# Designing a minibinder for a Type I restriction enzyme R subunit

The target is a Type I restriction enzyme R subunit from an unclassified Luteibacter, possibly just one domain of it. Its binding site combines a loop with neighboring helices.

Target sequence: MGWNDHIDNDLTALLKELISAGFVFEGGAPFDVAQKVIADGKVSLTPVETNVFEEQLVPALRALEEAKLEDDVEDALGLPPPGGDRPPRPG

Starting 89-residue minibinder: PSERERFLAKIRMIRRDLKKLKKLAKEVGDKDAIKFANSALRFISMVERAAKKDVKKGMRLFRINSVIMNNDMATLLKRVKAKKKKLNN

The two are predicted to dock like this:
């Protein structure tokens, strides 16, 4: 229901994708700001929260869109197996 | 060194720093820092797995939160180190 071309609806969907794919980290400020935008909209942000959004979340959203063009997100969804899979030493 | 070797070396350093953050956060009981370290370690493992197959894919995924990682990791490390100093004194 509703006006499906709203910019806020698109932003909410992208932020939910960042969170569900594990691209923003619980316990960090960008995670809290993303959740606040989802719940209360971008207009609810204080100036400090707006700075976090613009300096950290906006670049993350841009990079997410770029990665989706290459199908990198779908290829990467899923946790790697646990264990000692360390790369060999260089040189 | 190759671009792949340089990137994987960067990932190893970040993983090492995140494990240090997690250890210190547990010692001082900083639950938010523990949650951050766990989530970031899962992300770094995902990036490493992708980069082993195709380093460009890993690099594109890493870019999604490279700014987030730099800012929050430094802040959280400072916070947990300060808490540990108080606890030991």

The target loop, G22 to G28, displays aromatic F23 and F25, while acidic E66, E70, D72 and D75 lie in a helical region. The binder faces this site with helices 2 and 3.

Every structure and binding outcome here is computed, not measured. Each step mutates the reference, meaning the best binder so far, and only improvements carry forward.

## Step 1: E48Q+K57M

Q: Would E48Q+K57M be preferred over the reference for engaging the target?

A: No, the reference is predicted to bind far better. On helix 3, K57 forms salt bridges with target D72 and D75, whereas methionine only rests against D72 and V73. Binder R60 also loses its bridge to target D72. Lost charge pairing is a plausible cause, though E48Q, on helix 2 without lasting contact, may contribute.

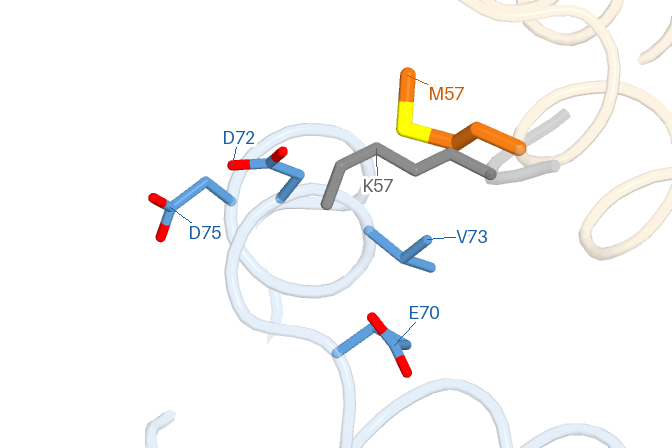
K57M near target E70, D72, V73 and D75, with the old side chain gray, the new orange and target residues blue. Dashes in these pictures mark polar contacts in a single prediction; the text goes by what most predictions agree on, which may be fewer bonds.

## Step 2: S45D

Q: Does S45D make this a better or a worse binder?

A: Neither; predicted binding stays comparable. This helix 2 position makes no consistent contact as serine or aspartate.

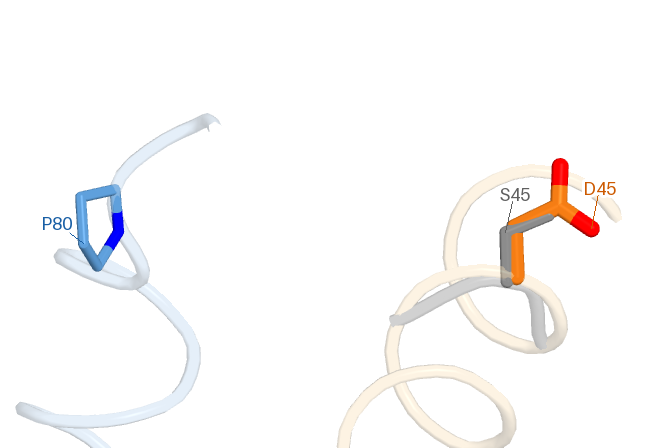
S45D with target P80.

## Step 3: R49H

Q: Would R49H be worth keeping for binding purposes?

A: Not especially; computed binding barely changes. Neither arginine nor histidine engages the target steadily from this spot on helix 2.

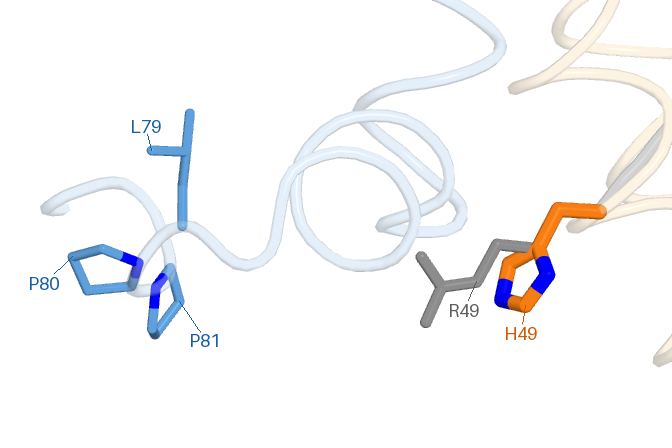
R49H with target L79, P80 and P81.

## Step 4: N65Y

Q: Would N65Y be considered an affinity-maturing change?

A: No, it sharply erodes predicted affinity. N65, on helix 3, hydrogen-bonds to the backbone of target F23 and lies against F25. With tyrosine, no reliable bound arrangement emerges, perhaps because the ring is too large for the space.

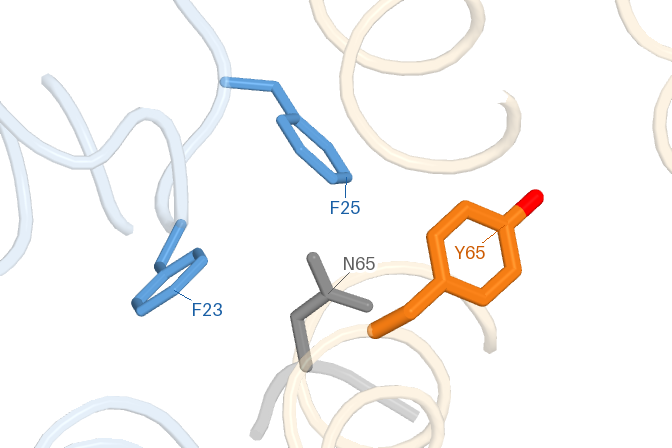
N65Y with target F23 and F25.

## Step 5: F43D

Q: Is F43D a gain, a loss or neutral for binding?

A: A large predicted loss. F43, on helix 2, nestles against target F23 and F25, and the aspartate variant cannot be placed with confidence. A small charged group probably suits those nonpolar rings poorly.

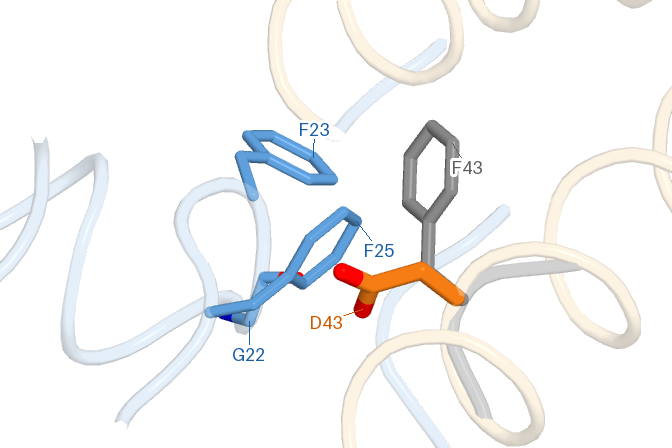
F43D laid onto the reference's pose, with target G22, F23 and F25.

## Step 6: I64Y

Q: Would I64Y be preferred over the reference?

A: No, the reference is expected to bind much better. I64, on helix 3, fits against target F23, A63 and L64. Tyrosine leaves the docking uncertain, suggesting that this hydrophobic patch needs a closely fitting side chain.

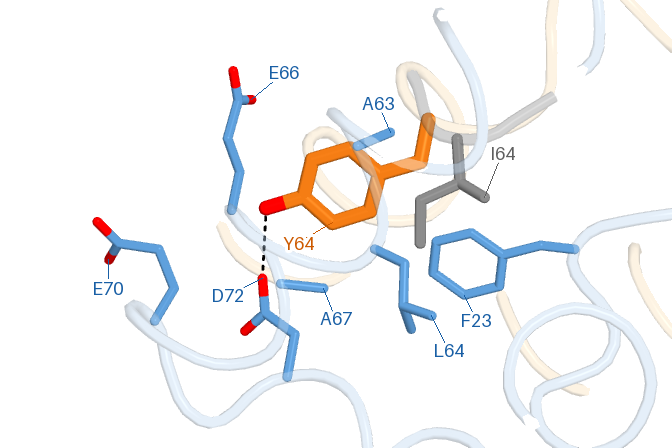
I64Y with target residues including F23, A63 and L64.

## Step 7: R60N+I64G

Q: Does R60N+I64G give a better or a worse binder?

A: A much worse binder, by prediction. Helix 3 gives up the arginine that touches target E70 and pairs with D72, along with isoleucine's hydrophobic bulk. No dependable complex results, and either mutation could be responsible.

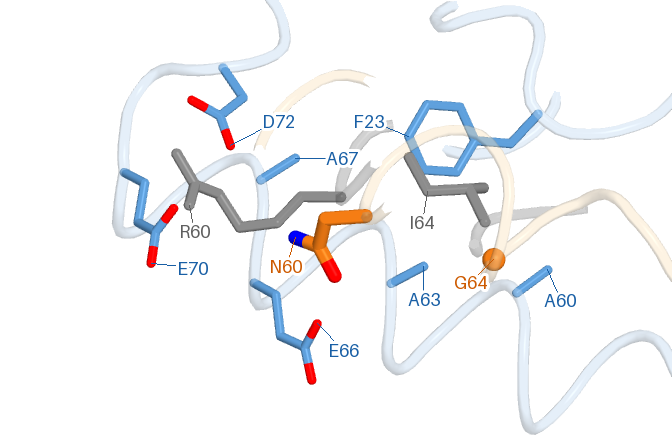
R60N+I64G with target residues including F23, A63, E70 and D72.

## Step 8: L61S

Q: If L61S were adopted, would it be worth keeping?

A: No, modelled binding declines steeply. L61, on helix 3, leans on target D72, V73 and A76. With serine the binder's placement is unresolved, plausibly because a small polar group cannot replace that packing.

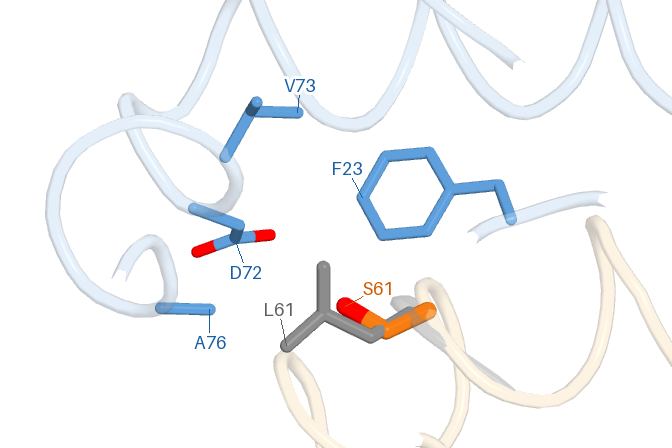
L61S laid onto the reference's pose, with target F23, D72, V73 and A76.

## Step 9: F43M+R60K

Q: Would F43M+R60K mature affinity?

A: No, predicted affinity falls heavily. Flexible methionine replaces the ring facing target F23 and F25, while lysine keeps the charge facing target D72 but changes its geometry. The variant has no trustworthy docked structure, and the two effects cannot be separated.

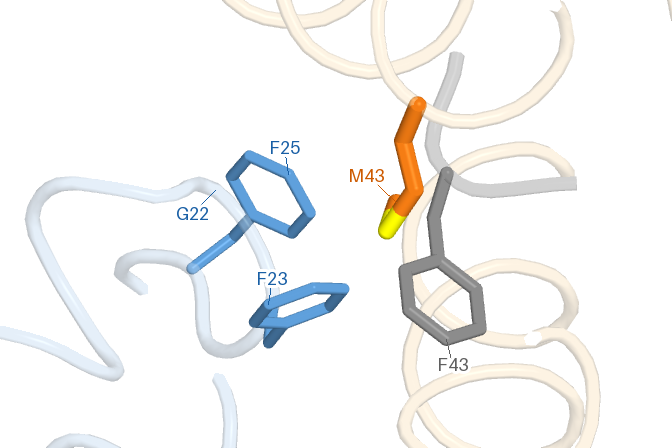
F43M with target G22, F23 and F25.

## Step 10: D32E

Q: Is D32E a gain, a loss or neutral?

A: Neutral in the prediction. Either acid on helix 2 touches target G27, so the added length seems to offer little.

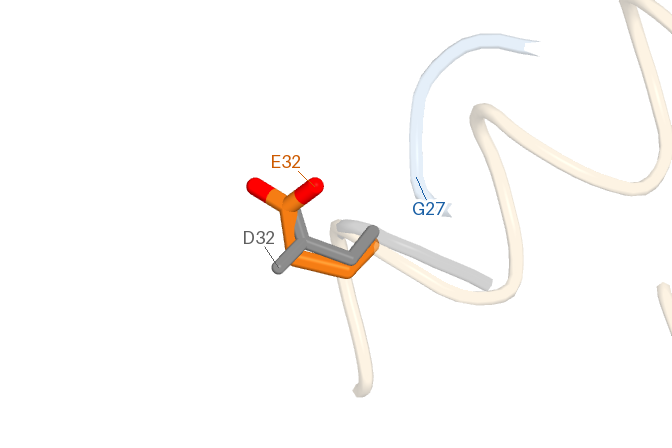
D32E with target G27.

## Step 11: S66A+L76F

Q: Would S66A+L76F be preferred for engaging the target?

A: Yes, it is predicted to bind better and becomes the reference. Neither helix 3 position has a steady contact beforehand. A66 still has none, but F76 reaches target G27 and G28, where the lack of side chains may let a ring lie close to the backbone. Elsewhere, binder N65 adds contact with target F23, binder K57 loses its bridge to target D72, and binder D72 loosens from target P30. The new ring is a plausible contributor, but neither mutation is tested alone.

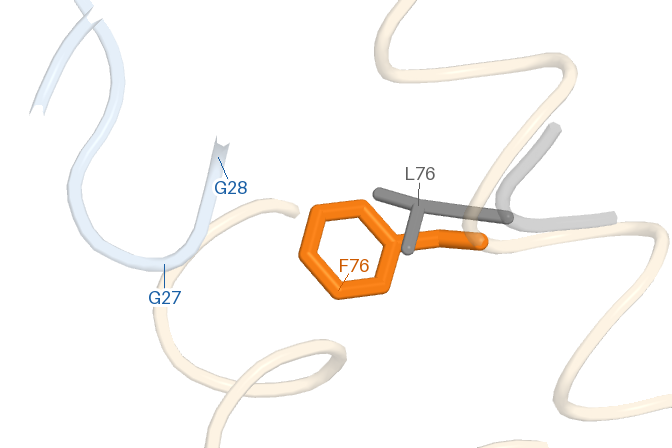
L76F with target G27 and G28.

## Step 12: K53L+D72N

Q: Does K53L+D72N make the binder better or worse?

A: Far worse, as computed. On helix 2, leucine removes a positive charge near target R89 and makes no lasting contact. On helix 3, binder D72 only grazes the target, whereas asparagine meets target P30 and hydrogen-bonds to Q56. Both changes look favorable, so they do not explain the result. Contacts lost elsewhere, binder I64 with target A60 and binder N65 with target F23, may matter.

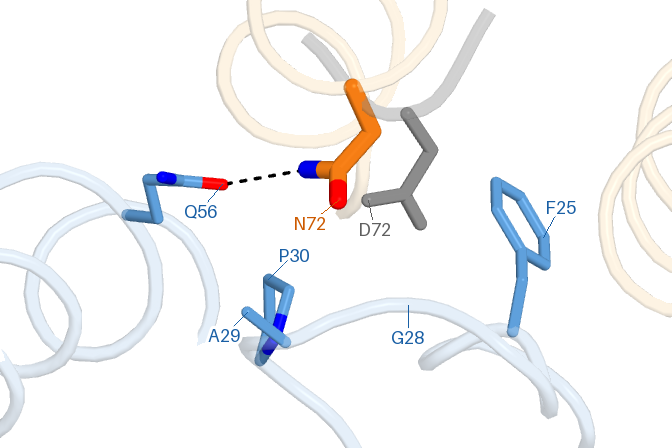
D72N with target F25, G28, A29, P30 and Q56.

## Step 13: D32E+I68V

Q: Would D32E+I68V be worth keeping?

A: No, predicted binding drops substantially. This time E32 loses touch with target G27. On helix 3, valine retains isoleucine's contacts with target F25, P30 and Q56 and adds V24, while binder I64 parts from target A60. These modest shifts do not clearly explain so large a drop.

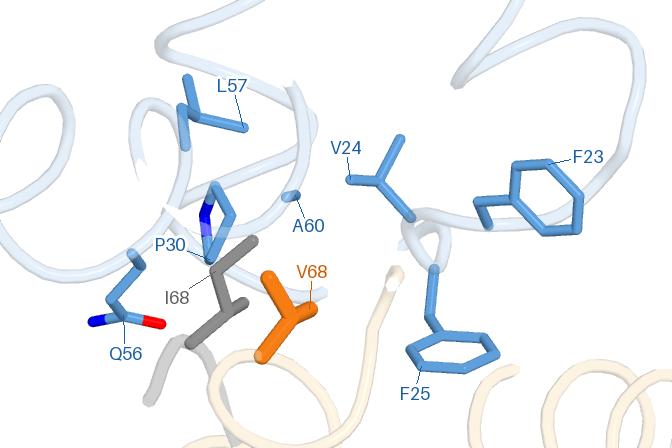
I68V with target residues including V24, F25, P30 and Q56.

## Step 14: L77S

Q: Would L77S count as affinity-maturing?

A: Yes, it raises predicted affinity and joins the reference. Neither leucine nor serine at this helix 3 position holds a steady target contact, so contacts leave the gain unexplained.

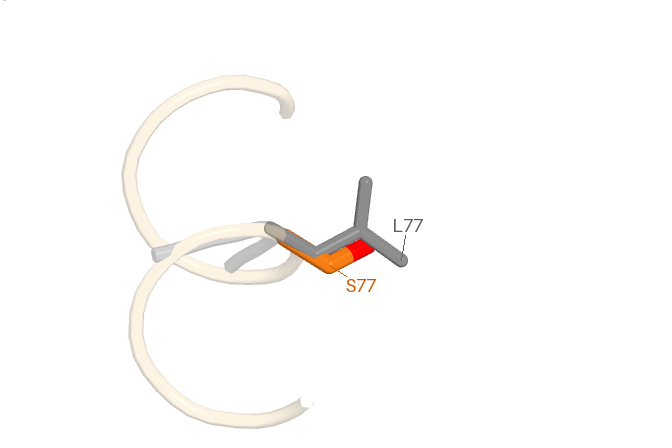
L77S, with no target residue close enough to draw.

## Step 15: N65G

Q: Is N65G a gain, a loss or neutral?

A: A predicted gain, and it carries forward. Glycine gives up the hydrogen bond to target F23 and only brushes F23 and F25. Binder N71 also loses a hydrogen bond to target Q56. Together with step 4, this suggests that room beside the target's rings matters more than asparagine's bond.

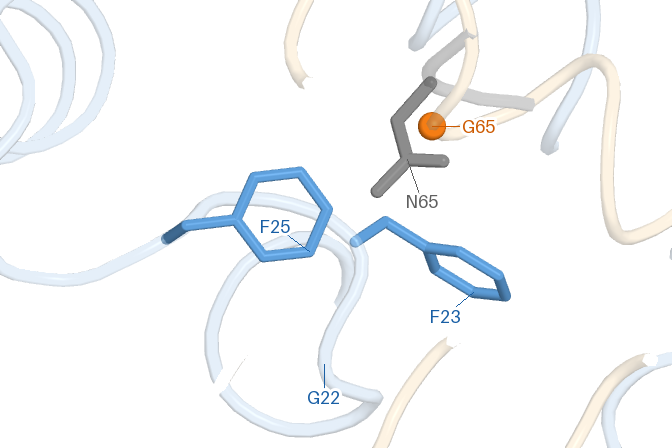
N65G with target G22, F23 and F25.

## Step 16: F43L

Q: Would F43L be preferred over the reference?

A: No; neither is predicted to bind better. Leucine preserves the contacts with target F23 and F25, so in this background suitably shaped nonpolar bulk appears sufficient.

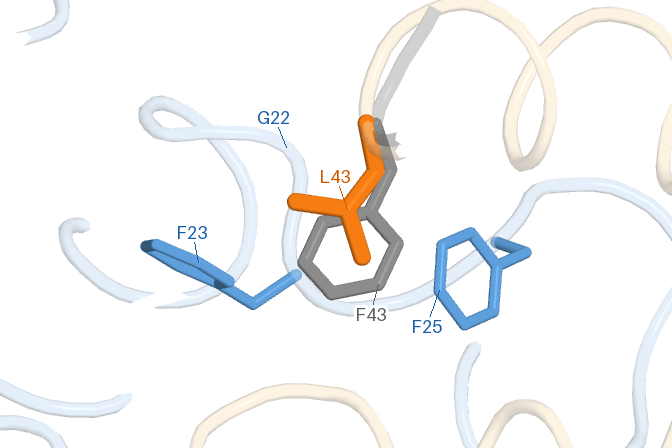
F43L with target G22, F23 and F25.

## Step 17: I68V

Q: Does I68V alone give a better or a worse binder?

A: Neither; modelled binding remains similar. Valine again keeps target F25, P30 and Q56 and adds V24. Each mutation from step 13 is thus neutral alone, though on different references, so that loss may reflect the combination or its background.

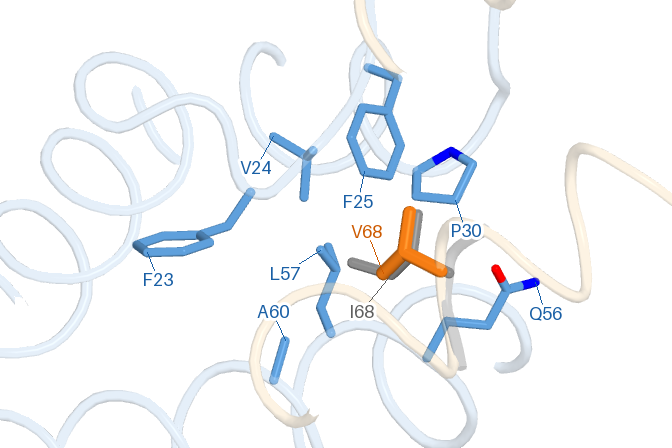
I68V alone, with target residues including V24, F25, P30 and Q56.

## Step 18: R60P

Q: If R60P were adopted, would it be worth keeping?

A: Not especially; expected binding hardly moves. Position 60 trades contact with target E70 for V73. Binder L61 gains target L77, while binder R63 loses its salt bridge to target E66. Proline often disrupts helices, but here the changes may offset each other.

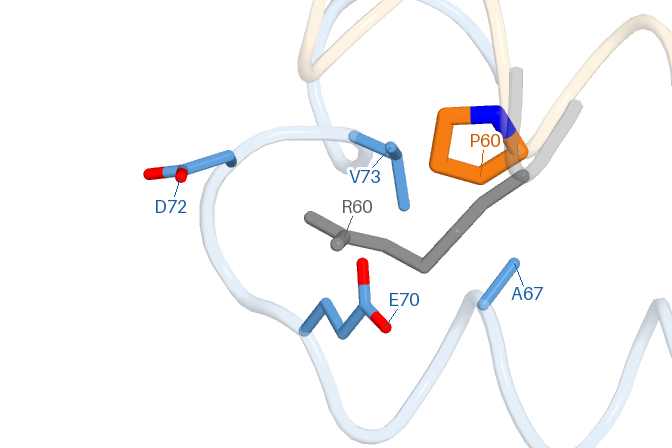
R60P with target A67, E70, D72 and V73.

## What this target wants from a binder

The best design carries S66A+L76F+L77S+N65G. It is predicted to bind far better than the start, with a confidently modelled interface.

Final sequence: PSERERFLAKIRMIRRDLKKLKKLAKEVGDKDAIKFANSALRFISMVERAAKKDVKKGMRLFRIGAVIMNNDMATFSKRVKAKKKKLNN

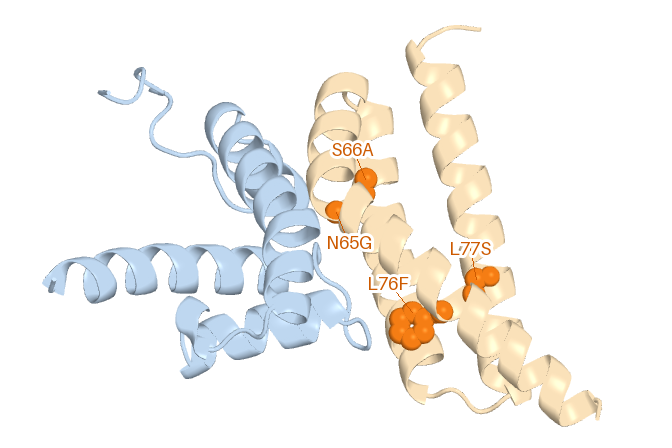
The final complex, with the target pale blue, the binder pale orange and side chains that differ from the start as orange spheres.

The predictions favor a hydrophobic surface around target F23 and F25, built from binder F36, A40, F43, M46, L61, I64, I68 and M69. Binder position 43 accepts phenylalanine or leucine, and 68 accepts isoleucine or, in the final background, valine. Leucine at 61, isoleucine at 64 and glycine at 65 fare best among the residues tried. Phenylalanine at 76, covering target G27 and G28, is favored together with binder A66, and serine at 77 helps for reasons the contacts do not reveal.

Binder K57 and R63 offer positive charge to the target's acidic region, although arginine at 60 is replaceable in the final design. The predictions argue against aspartate at 43, serine at 61 and tyrosine at 64 or 65, and against assuming that individually neutral mutations stay neutral together.